A phenylalanine on a beta strand, lying beside a helix rich in methionines, marked the site on ubiquitin-conjugating enzyme E2 C against which this 94-residue helical minibinder was modelled. The structures and all effects on binding described here came from computational predictions of the interface, and none was measured.

Target sequence: MASQNRDPAATSVTAARKGAEPSGGAARGPVGKRLQQELMTLMMSGDKGISAFPESDNLFKWVGTIHGAAGTVYEDLRYKLSLEFPSGYPYNAPTVKFLTPCYHPNVDTQGNICLDILKDKWSALYDVRTILLSIQSLLGEPNIDSPLNTHAAELWKNPTAFKKYLQETYSKQVTSQEP

Starting binder: SLSPAELDRIRMMRVLKRVQKESKEIIELGIRENPGDPDARRQLRKMLRRLEKAKTLREFAKVLREVMAESKNPVVKEVTKDLFEALIDRLAAQ

At the start, binder helices 3 and 4 covered most of the site. Binder L57, A61, L87 and L91 gathered around target F53, while binder R65, M68, K81, F84, E85, I88 and A92 lay along the target helix bearing Q36, L39, M40, M43 and M44. Binder helix 1 reached the target loop at S56 and D57. Each design was made from the best so far, the incumbent, and compared with it; edits always refer to the binder.

The first design, D89N/A93D, was predicted to bind about as well as the start. Neither helix 4 position held a lasting contact with the target before or after, which probably explains the indifference, although the binder moved on the site. The start remained the incumbent.

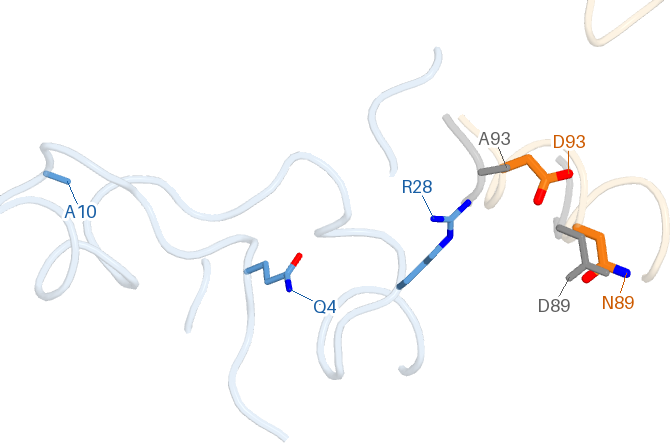
D89N/A93D, with old side chains in gray, new ones in orange and target Q4, A10 and R28 in blue. In every panel, a dashed line is a polar contact in that particular model; the discussion ignores those that don't recur across predictions.

With F84Q/L87I, the design was expected to be a much weaker binder. Binder F84 had rested against target M40 and M43, and binder L87 against target F53; the variant could not be placed reliably. A polar amide is a poor partner for methionines, so I suspect the glutamine, but the altered branching at 87 may also have contributed.

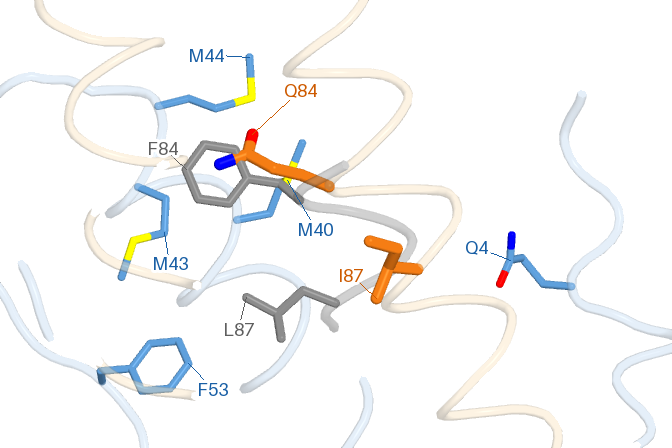
F84Q/L87I laid onto the earlier pose, with target M40, M43, M44 and F53.

A61L was predicted to bind far worse. The alanine on binder helix 3 had sat directly against target F53, and with leucine no convincing complex emerged. Since both side chains are hydrophobic, the likely problem was size: there seemed to be room for a methyl group beside the ring and little more.

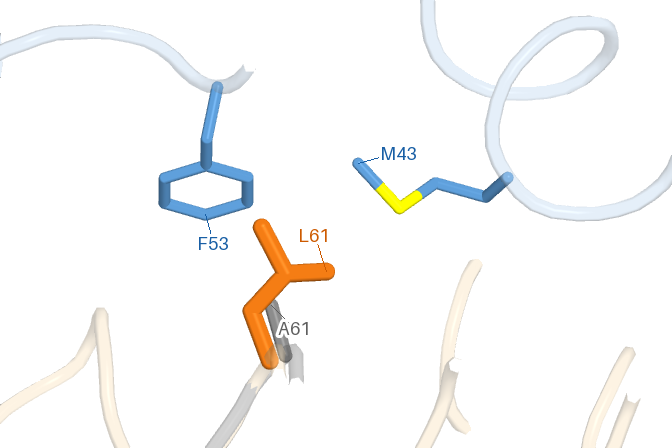
A61L laid onto the earlier pose, with target M43 and F53.

R65H gave a design expected to be a weaker binder. From helix 3, the arginine had lain against target M43 and hydrogen-bonded to the backbone of target D47 and I50. The variant's placement was uncertain, but histidine was presumably too short to combine that packing with a reach to the backbone.

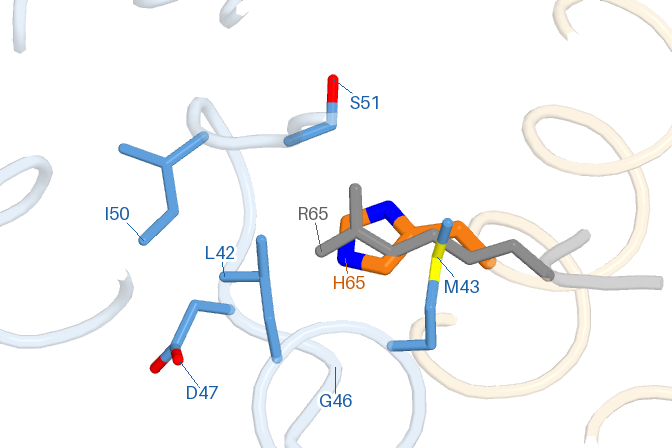
R65H, with target residues including M43, D47 and I50.

The R58G/D82E pair was predicted to bind worse. Binder R58 had only grazed target F53, P54 and V63, binder D82 had no regular partner, and the variant lacked a well-defined binding mode. Those contacts explain little. Glycine may have loosened helix 3, though its effect cannot be separated from that of D82E.

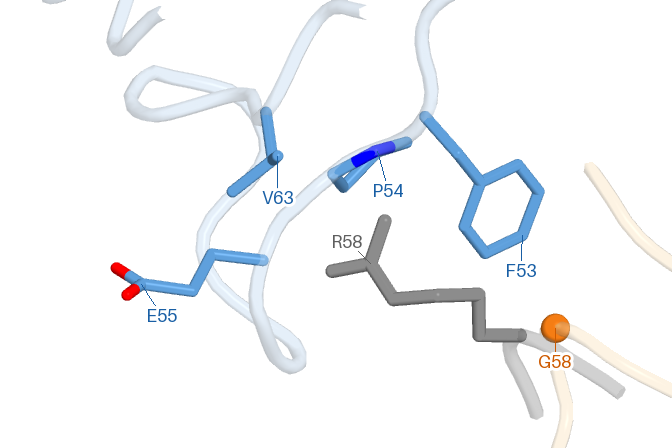
R58G, with target F53, P54, E55 and V63.

For I88Q, the expectation was a much weaker binder. This helix 4 isoleucine had nestled among target Q36, L39 and M40, and without it the complex was no longer modelled with confidence. Burying an amide there would probably cost its hydrogen bonds to water with little in return.

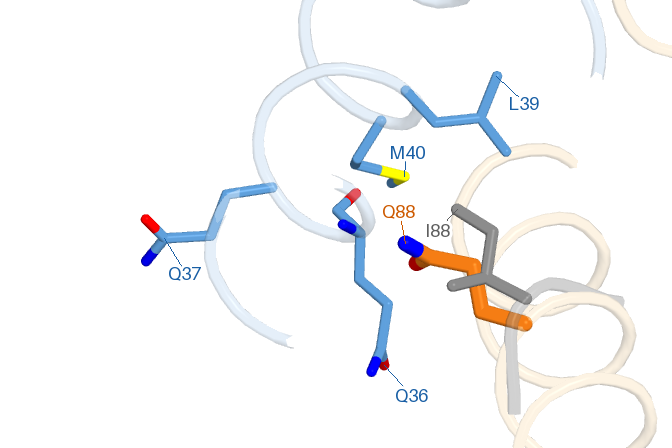
I88Q laid onto the earlier pose, with target Q36, Q37, L39 and M40.

R14A left predicted binding essentially unchanged. Neither side chain at this helix 1 position engaged the target consistently. The binder resettled and its R58 picked up a hydrogen bond to the backbone of target F53, but that was not enough to displace the incumbent.

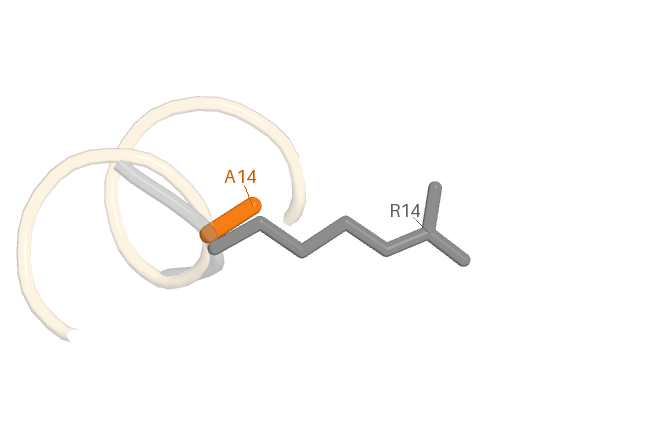
R14A, with the old binder laid onto the new pose and no target residue close enough to draw.

R18M/A86P was predicted to bind far worse. Neither position had been in steady touch with the target, yet the variant found no dependable placement. Proline lacks the backbone amide hydrogen a helix needs, so it plausibly distorted helix 4 between binder F84 and I88, although R18M was not tested separately.

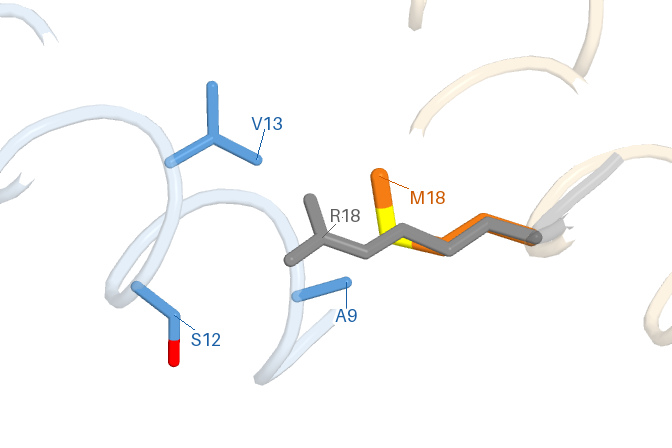
R18M laid onto the earlier pose, with target A9, S12 and V13.

M68Y was expected to be a much stronger binder and became the incumbent. The tyrosine on helix 3 leaned on target M44, as the methionine had, and an aromatic face may offer that sulfur-bearing side chain a broader, more rigid partner. The binder also shifted, bringing its E78 against target R6 and its D82 into a salt bridge with the same arginine, so the gain need not have been wholly local.

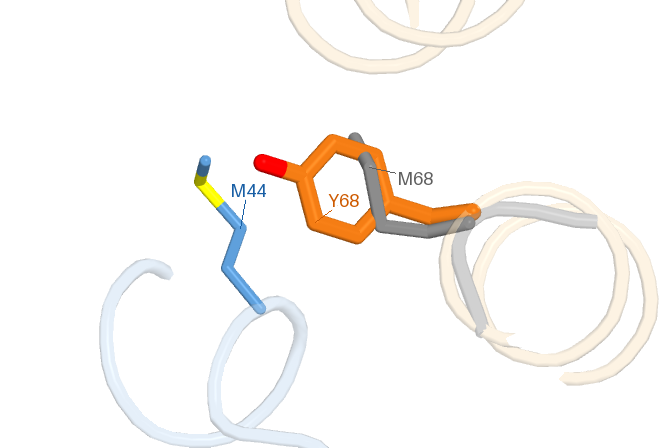
M68Y, with the old binder laid onto the new pose, beside target M44.

On the new Y68 background, I88N was predicted to bind far worse. The isoleucine's packing against target Q36, L39 and M40 again gave way to an ill-defined complex. With a shorter and a longer amide both faring badly, loss of hydrophobic surface seemed a better explanation than length.

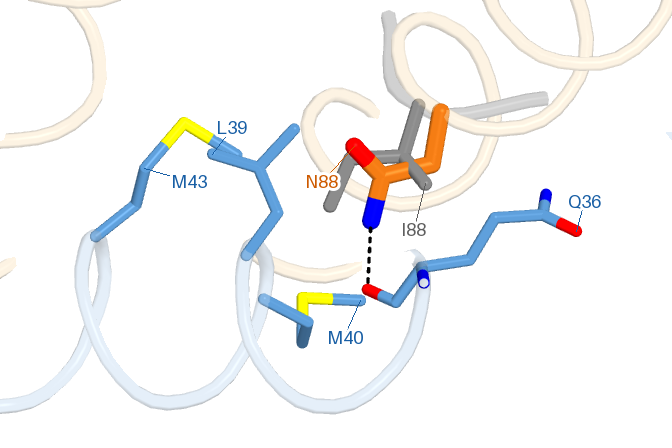
I88N, with target Q36, L39, M40 and M43.

The R11I design was expected to be a much weaker binder. In the incumbent, R11 on helix 1 formed a salt bridge with target D57, which the uncharged isoleucine merely brushed. The binder moved, and its E78 and D82 let go of target R6. The charge pair had probably helped to hold helix 1 against the loop.

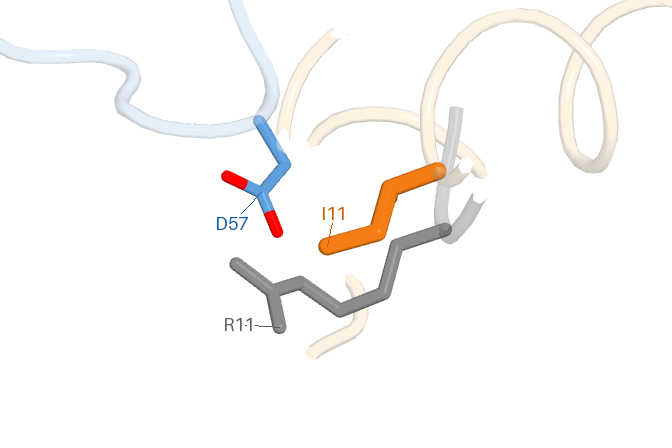
R11I beside target D57.

D8N/I26F was predicted to bind worse. Binder D8 had sat close to the like charge of target D57; asparagine removed that charge but only skimmed target S56 and D57, while position 26 made no steady contact either way. In the altered pose, binder Y68 reached target M43 and binder F84 reached target L39. However, binder L57 left target F53, binder R65 lost its hydrogen bond to target I50, and binder E78 left target R6. Either edit could have driven this rearrangement.

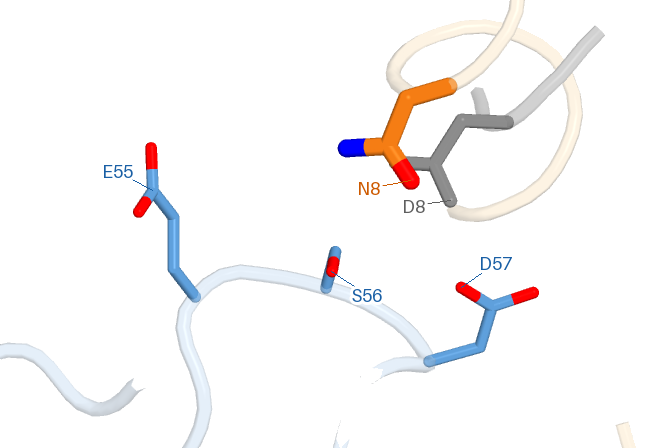
D8N, with target E55, S56 and D57.

With A92W, the design was predicted to bind far better, and the edit joined M68Y in the incumbent. Near the end of helix 4, alanine had touched only target Q36. Tryptophan spread across target A27, L35, Q36, L39 and L59 and hydrogen-bonded to the backbone of A27, apparently filling a hydrophobic patch that a methyl group could not reach. As the pose adjusted, binder D8 gained a hydrogen bond to the backbone of target D57, and binder R58 hydrogen-bonded to target S51 and met target A52. The contacts with target R6 disappeared, suggesting that they were dispensable.

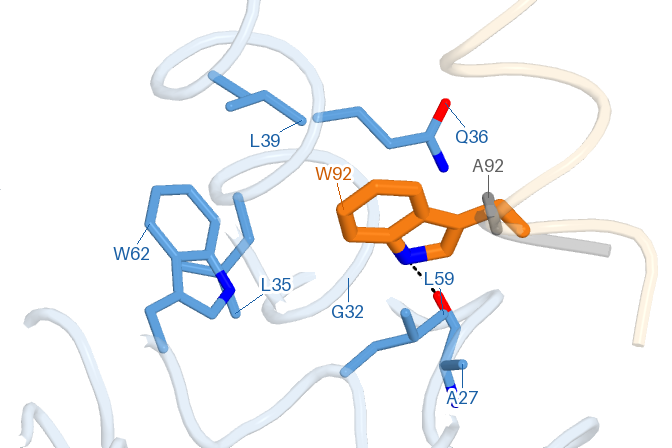
A92W, with the old binder laid onto the new pose, among target A27, L35, Q36, L39 and L59.

K81F/A86Y was expected to be a much weaker binder. On helix 4, phenylalanine touched target M40 and M44 just as lysine had, and position 86 still had no steady partner, so the local contacts do not explain the drop. Farther away, the shifted binder lost the hold of its D8 on target S56 and the D57 backbone, and the hydrogen bond from its R58 to target S51. Neither edit can be singled out.

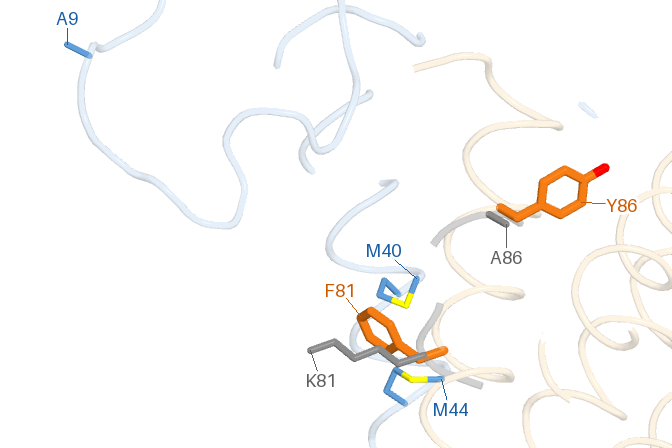
K81F/A86Y, with target A9, M40 and M44.

F84N/R90D was predicted to bind far worse. Binder F84 now covered target M40, M43 and M44, whereas asparagine no longer reached M44; position 90 made no lasting contact in either form. Binder R58 traded target S51, A52 and E55 for V63, and binder L91 met target P54. As with glutamine, a polar residue at 84 looked ill suited to the methionines, though again it came with another edit.

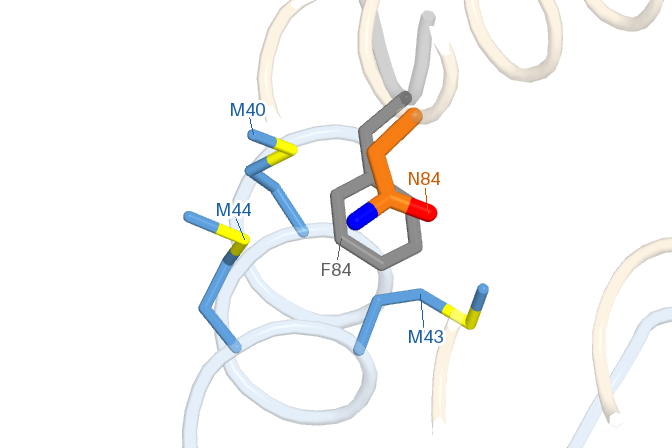
F84N, with target M40, M43 and M44.

D8S/F84M was expected to be a stronger binder, and both edits were kept. Serine preserved the hydrogen bond to the backbone of target D57 and replaced the charge repulsion with a hydrogen bond to its side chain, something asparagine had not done. Methionine maintained hydrophobic contact with target M40, M43 and M44, while target M43 gained binder L87 and I88 as neighbours and lost binder A61. Both changes made chemical sense, but the credit cannot be divided between them.

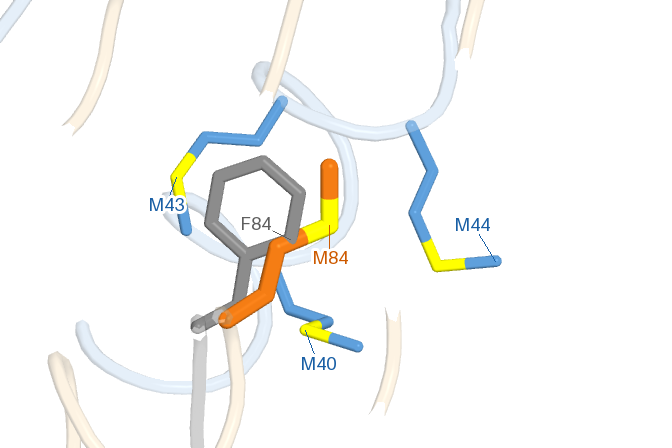
F84M, with target M40, M43 and M44.

The best design overall thus carried D8S/M68Y/F84M/A92W. It was predicted to bind far better than the start, with a confidently modelled interface.

Final binder: SLSPAELSRIRMMRVLKRVQKESKEIIELGIRENPGDPDARRQLRKMLRRLEKAKTLREFAKVLREVYAESKNPVVKEVTKDLMEALIDRLWAQ

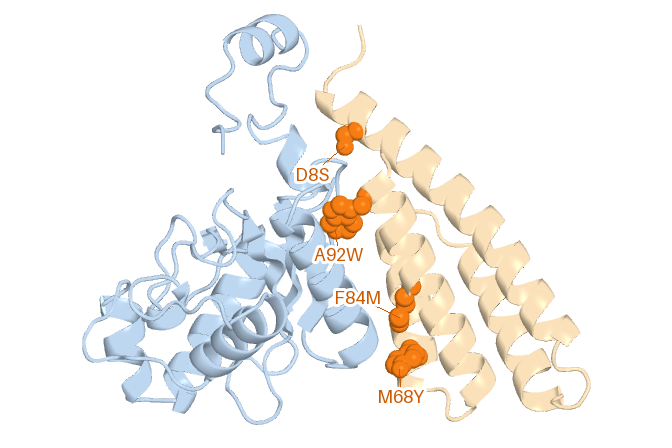
The whole final complex, with the target in pale blue, the binder in pale orange and side chains that differ from the start as orange spheres.

The predictions favored a hydrophobic face with side chains sized to each part of the site. Along the target helix, that meant tryptophan at binder 92 for the patch around target L35, L39 and L59, tyrosine at binder 68 against target M44, and isoleucine at binder 88, each supported by single edits. Methionine or phenylalanine suited binder 84, on the evidence of paired edits. Around target F53, the favored binder kept a small alanine at 61, together with leucines at 57, 87 and 91 that were never varied alone.

At the rim, the predictions favored arginine at binder 65 to reach the target backbone, and arginine at binder 11 to pair with target D57, probably helped by a small, neutral hydrogen-bond donor at binder 8. Less directly, they supported keeping binder K81 and R58, the latter ending in a salt bridge with target E55 and hydrogen bonds to target S51, T65 and the V63 backbone. In the binder, they argued against amides at 88 and probably 84, added bulk at 61, giving up the arginines at 11 and 65, and, more tentatively, glycine or proline within the contacting helices.